Mutations in a minibinder against phosphopantetheine adenylyltransferase

The target is phosphopantetheine adenylyltransferase, an enzyme of coenzyme A biosynthesis, from TACK group archaea. The site combines a helix and its neighboring loops, an exposed strand edge and a segment near the C-terminus.

Target sequence: MATVILGGTFEELHGGHVKLLIEAINLGDRILIGLTSDSFARSTKRRDIIKYEKRKENLVNLLKSIRKASGKHIEIFKIDDPYGPAIELEDIDIIVVSTETYPRAKEINEIRVLKGLKPLAIYVINLVETKEGEKISSTHVRVEKYDSWGRRLS

Starting binder, 75 residues: DAERAEHRRLYAEYRRLSREGKLSAAAFLKYIRSVLRVPFPGDLFDGEPLEADIEEDEDGNHTTLRLRPKKRKKQ

A model of the two together, with the target as the first chain:
Amino acid sequence: MATVILGGTFEELHGGHVKLLIEAINLGDRILIGLTSDSFARSTKRRDIIKYEKRKENLVNLLKSIRKASGKHIEIFKIDDPYGPAIELEDIDIIVVSTETYPRAKEINEIRVLKGLKPLAIYVINLVETKEGEKISSTHVRVEKYDSWGRRLS
Amino acid sequence: DAERAEHRRLYAEYRRLSREGKLSAAAFLKYIRSVLRVPFPGDLFDGEPLEADIEEDEDGNHTTLRLRPKKRKKQ
Repeated sequence: MATVILGGTFEELHGGHVKLLIEAINLGDRILIGLTSDSFARSTKRRDIIKYEKRKENLVNLLKSIRKASGKHIEIFKIDDPYGPAIELEDIDIIVVSTETYPRAKEINEIRVLKGLKPLAIYVINLVETKEGEKISSTHVRVEKYDSWGRRLS
Repeated sequence: DAERAEHRRLYAEYRRLSREGKLSAAAFLKYIRSVLRVPFPGDLFDGEPLEADIEEDEDGNHTTLRLRPKKRKKQ
């Protein structure tokens, strides 16, 4: 099974976060989660945010509610930038993103290729927003795979 | 239709409590369980949450989790 990475602030958990986590857990047996620091999250949101330790506690509680997370190896990294371990660790296979964050995955692969690291397969989940502002999953997903030069294979 | 209205209420309550720092485990689970009523894989527990073995590095920047089923209760 694969090593899968995803990231986010996970401040106000919603159906989209649940879907991203479940898909990552289904795709691999080692799950790396980049969780934004307070300072980085605040710089992008321009408002007070839920503190990192509380966001991590909520994320752990969500993971404990996912049956298929049993027996998986899960690691949470505090990140101060939008890339985190995704541009440092060689042995990552898949990045899970939404349609909205897909451009970030493309940037990550560009940096990985420049550093001589293998590009990641990009697993994209389509999220839609309700009129109440909640992001939830549609049923559409897609995968992009790349060669060692970053050229798309599929 | 009544289920969607309940979900919207739970989402609004969840957001309010979370922003106020008053979110309980029970309120969190109510909201998360309501997410399951949407056509979502049934991967969440209907019963008790998993147990977690947590290891943190000395500066708190890297946390490793091992999740396992809760041991059965003595009866």

All structures and outcomes here come from a prediction model, and real binding may differ. Each mutant is compared with the template, the best design up to that point.

1. F45S replaces a binder loop phenylalanine that lies against target I66 and R67 and forms a backbone hydrogen bond with S65. Predicted binding is about the same. Serine keeps that bond and rests on S65, suggesting that the phenyl ring contributes little.

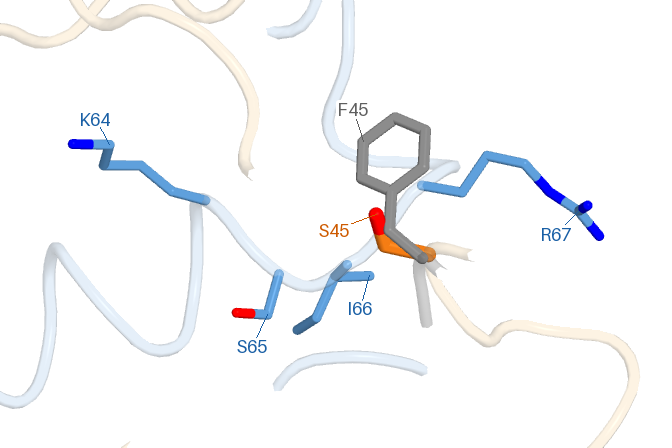
F45S near target S65, I66 and R67, with the old side chain gray, the new one orange and target residues blue. Dashes in these pictures mark polar contacts in a single prediction; the description keeps to bonds found in a majority of the models.

2. F40Y adds a hydroxyl to a binder loop ring seated on target V18, K19 and I22. The modelled interaction hardly changes. Tyrosine retains these contacts and hydrogen-bonds to the target G15 backbone, perhaps only repaying the cost of taking its hydroxyl out of water.

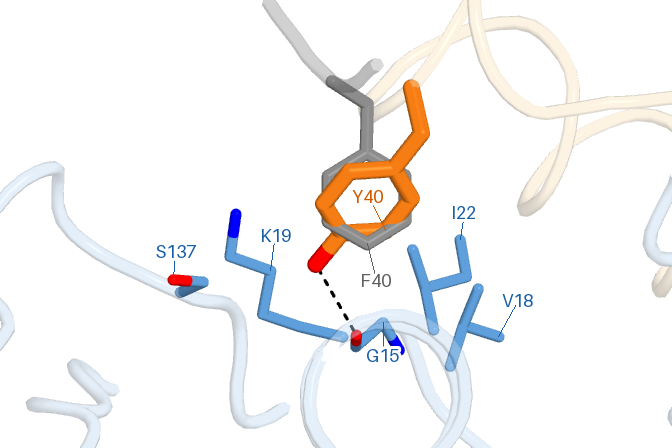
F40Y with target G15, V18, K19 and I22.

3. V35L lengthens a side chain in the binder's second helix that only grazes target G15 and E134. The mutant is predicted to bind more tightly and becomes the template. Leucine reaches target L13, H14 and V18, probably filling nonpolar space that valine leaves open. Binder L36 also gains contact with target S65 and I66, although binder Y31 loses a hydrogen bond to target E134.

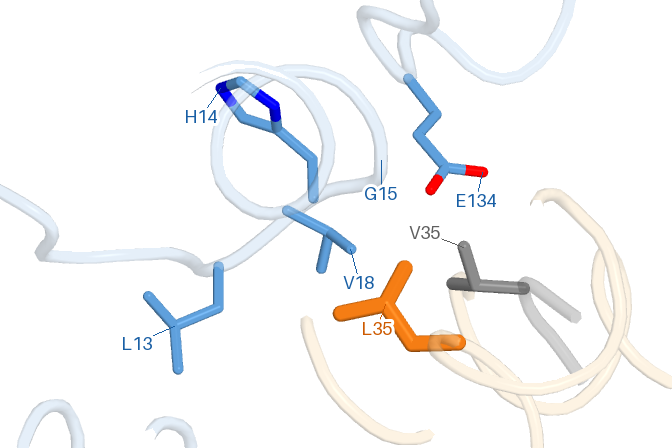
V35L with target L13, H14, G15 and V18.

4. H62F alters a histidine on the binder's second strand that hydrogen-bonds to target E75 and lies against E75 and F77. The modelled interaction gets weaker. Phenylalanine touches both residues but cannot make the bond, which likely leaves the carboxylate without a polar partner.

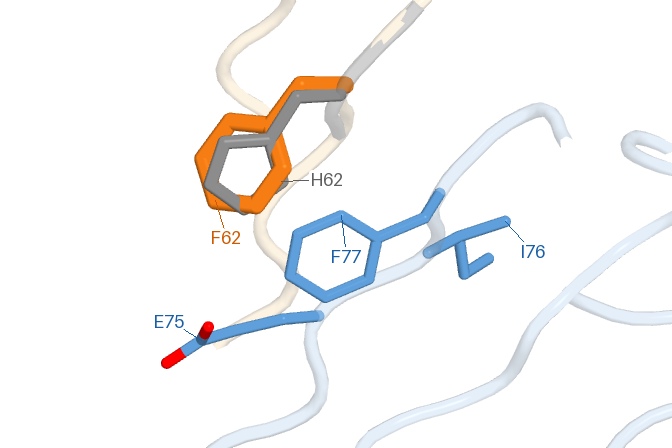
H62F with target E75 and F77.

5. F28S removes a ring in the binder's second helix that rests on target L13 and N58. The prediction puts the mutant level with the template. Serine makes no lasting target contact, so this packing appears dispensable.

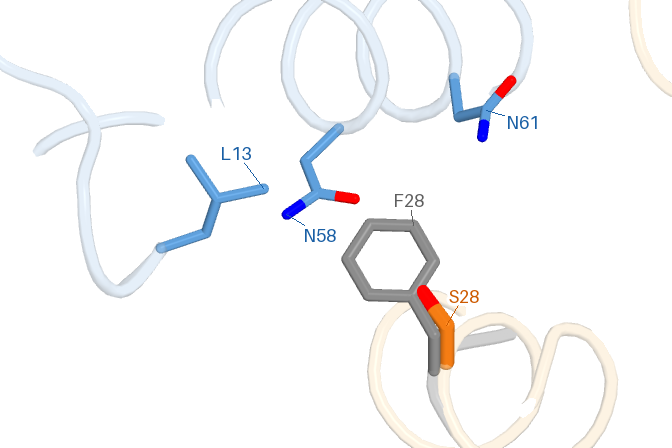
F28S with target L13, N58 and N61.

6. Y14L replaces a tyrosine in the binder's first helix that contacts target E12 and L13 and hydrogen-bonds to the L13 backbone. This mutant comes out behind in the prediction. Leucine loses hold of the target, presumably lacking both the reach and the hydroxyl, and binder Y11 and R15 lose contacts with target E132.

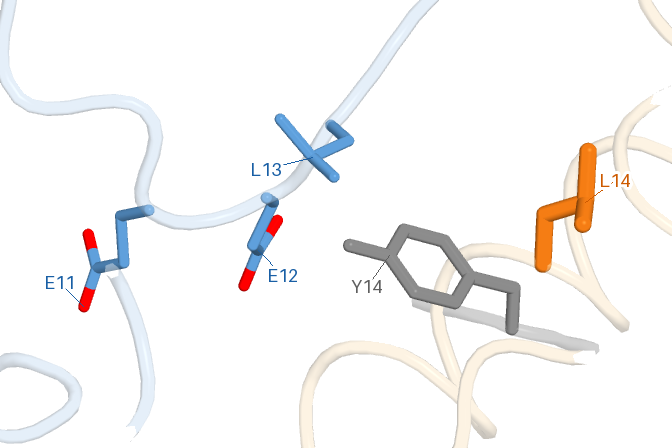
Y14L with target E11, E12 and L13.

7. P39Q changes a proline at the end of the binder's second helix that has no consistent target contact. The mutant is predicted to bind far more tightly and is the new template. Glutamine hydrogen-bonds to target E134 and lies against I136, plausibly anchoring the helix to the target's C-terminal segment. Removing proline's backbone constraint may also help.

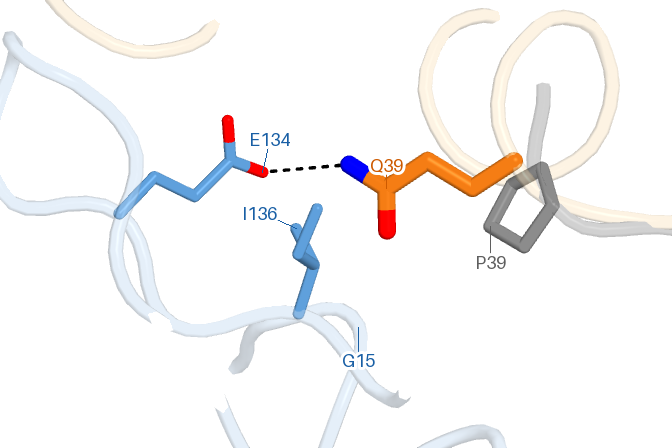
P39Q with target G15, E134 and I136.

8. I54E puts a charge on the binder's first strand, where isoleucine only brushes target V60. The computed outcome is essentially unchanged. Glutamate forms a salt bridge with target K56, but binder H7 and Y11 lose their contacts with target E134, possibly offsetting any gain.

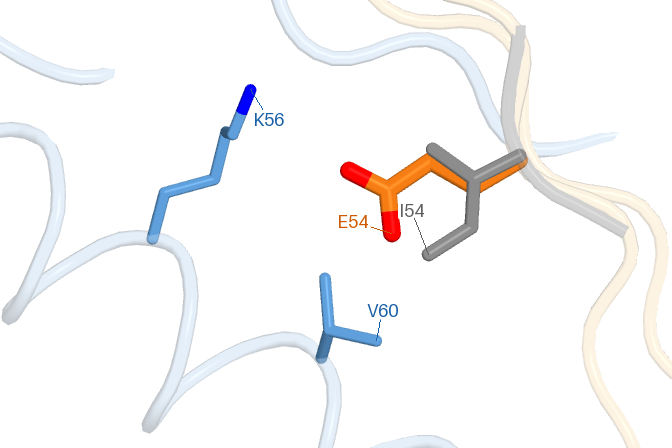
I54E with target K56 and V60.

9. N61D alters a binder loop asparagine whose backbone hydrogen-bonds to that of target K78. No clear difference is predicted. Aspartate keeps the bond and adds a salt bridge to K78, which may be worth little because water competes for surface charges.

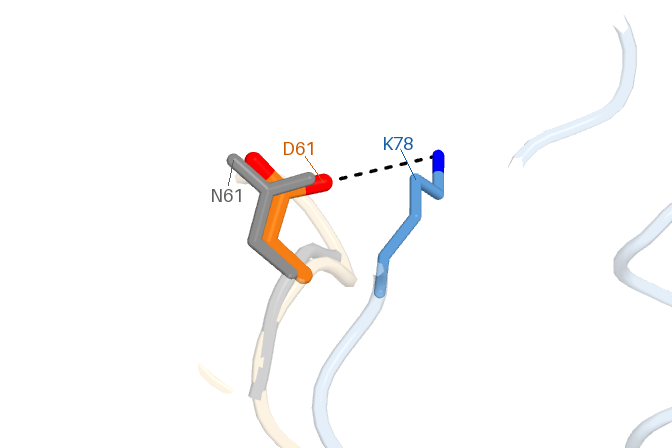
N61D with target K78.

10. L65Y enlarges a leucine on the binder's second strand that touches target V60 and I74 and pairs with the I74 backbone. The mutant scores level with the template in the model. Tyrosine preserves the pairing and lies on target K56, V60 and I76, apparently trading one set of contacts for a comparable one.

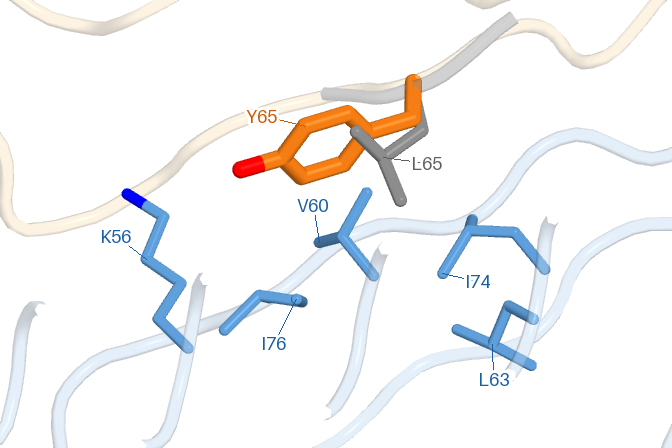
L65Y with target K56, V60, I74 and I76.

11. L65F puts a plain phenyl ring in place of the same leucine, beside target V60 and I74. Predicted binding again holds steady. Phenylalanine keeps the backbone pairing and extends to target L63 and I76. The patch seems to accept either ring without rewarding extra bulk.

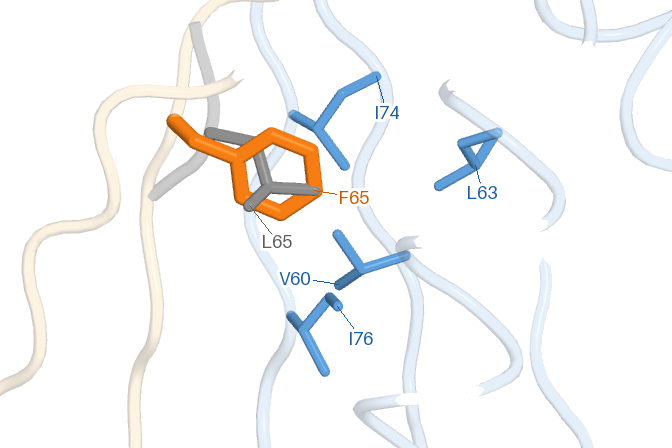
L65F with target V60, L63, I74 and I76.

12. L67M changes a leucine further along that binder strand, which contacts target L63 and A69 and pairs with the G71 backbone. The mutation is computed to be neutral. Methionine adds contacts with target K64 and I74 and a backbone bond to K72, though ordering its flexible chain may cancel the benefit.

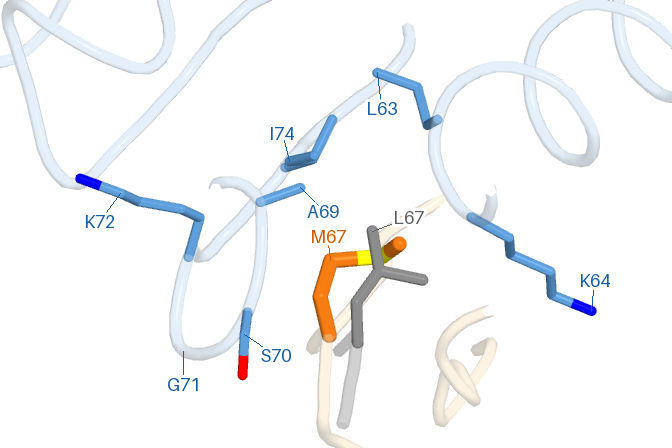
L67M with target L63, K64, A69, K72 and I74.

13. L36H replaces a leucine in the binder's second helix that lightly touches target V18 and S65. The mutant is predicted to bind more weakly. Histidine finds no stable partner, and neighboring binder L35 loses contact with target H14 and G15. A polar ring here may disturb how the helix sits.

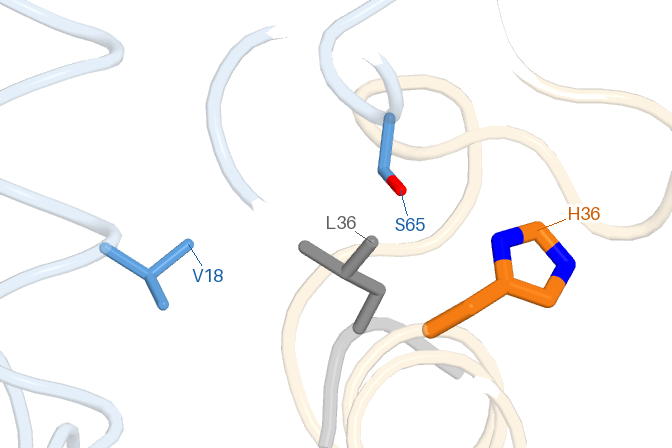
L36H with target V18 and S65.

14. F45Y adds a hydroxyl to the binder loop phenylalanine, which in the current template only skims target S65 and R67. The modelled interaction gets stronger, and the mutant becomes the template. Tyrosine settles against both residues and restores the backbone bond to S65, while binder D43 gains contacts with target I22 and R67. The loop may be better seated, but the hydroxyl has no evident partner, so the cause is uncertain.

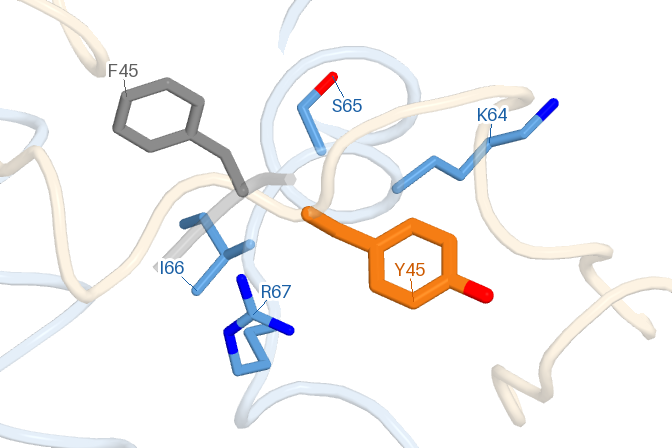
F45Y with target S65, I66 and R67.

15. Y31L removes a tyrosine in the binder's second helix that hydrogen-bonds to the target L13 backbone. The change is computed to be unfavorable. Leucine makes no sustained target contact, and the missing bond is the likely cause.

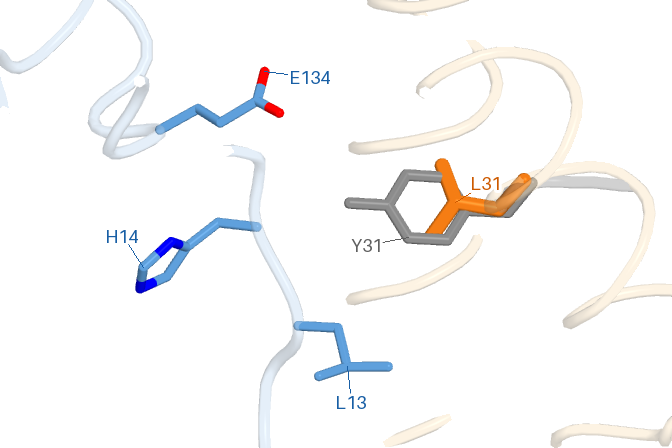
Y31L with target L13, H14 and E134.

16. P69R replaces a binder loop proline in marginal contact with target S70. The mutant comes out even in the prediction. Arginine sits near the like charge of target R67, where solvent may screen the repulsion.

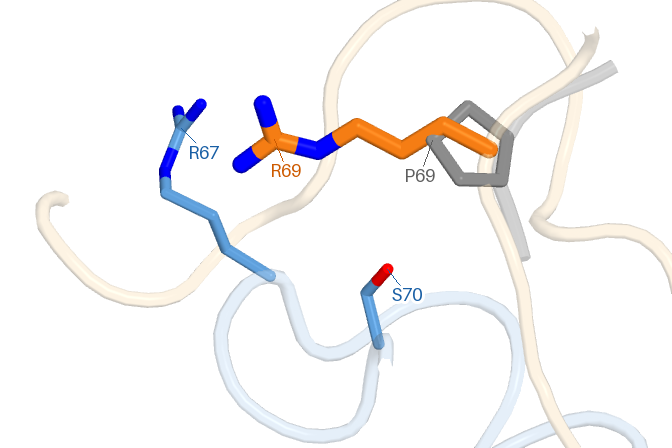
P69R with target R67 and S70.

17. T64I changes a threonine on the binder's second strand that makes only glancing contact with target H73, I74 and E75. Modelled binding stays much as it was. Isoleucine is just as peripheral, which probably explains the indifference.

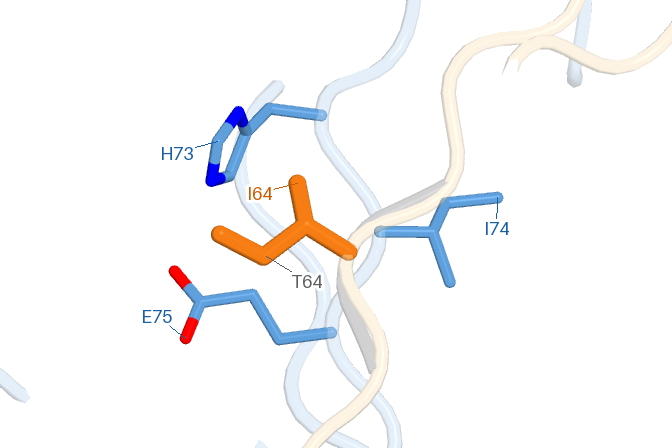
T64I with target H73, I74 and E75.

The best design carries V35L+P39Q+F45Y. It is predicted to bind far more tightly than the starting binder, and its interface is modelled with confidence.

Final sequence: DAERAEHRRLYAEYRRLSREGKLSAAAFLKYIRSLLRVQFPGDLYDGEPLEADIEEDEDGNHTTLRLRPKKRKKQ

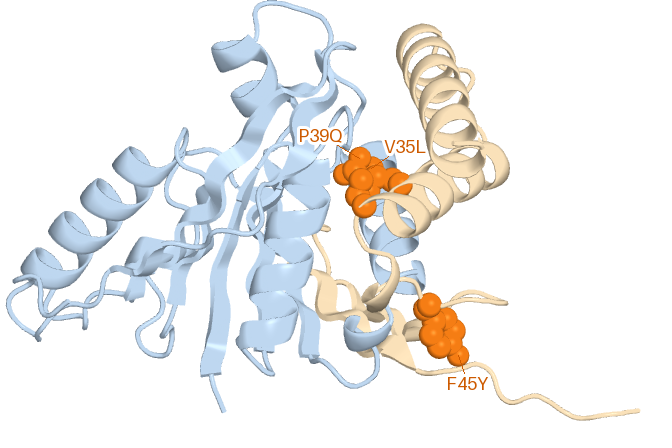
The final complex, with the target pale blue, the binder pale orange and the side chains that differ from the start as orange spheres.

The predictions favor a binder that combines nonpolar packing with well-placed hydrogen bonds. On the binder's helices, they favor glutamine at 39 to meet target E134 and I136, leucine at 35 against target H14, G15 and V18, leucine over histidine at 36, and tyrosines at 14 and 31 to bond with the target L13 backbone. In the binder's loop, tyrosine is preferred at 45, and either phenylalanine or tyrosine serves at 40. The binder's second strand pairs with the target's strand edge, with histidine at 62 favored for target E75 and a choice of large hydrophobic side chains at 65 and 67.

The changes to avoid are nonpolar replacements for the hydrogen-bonding side chains at binder positions 14, 31 and 62, histidine at 36 and proline at 39. Extra salt bridges to target K56 or K78 and extra bulk at binder position 65 bring no predicted gain.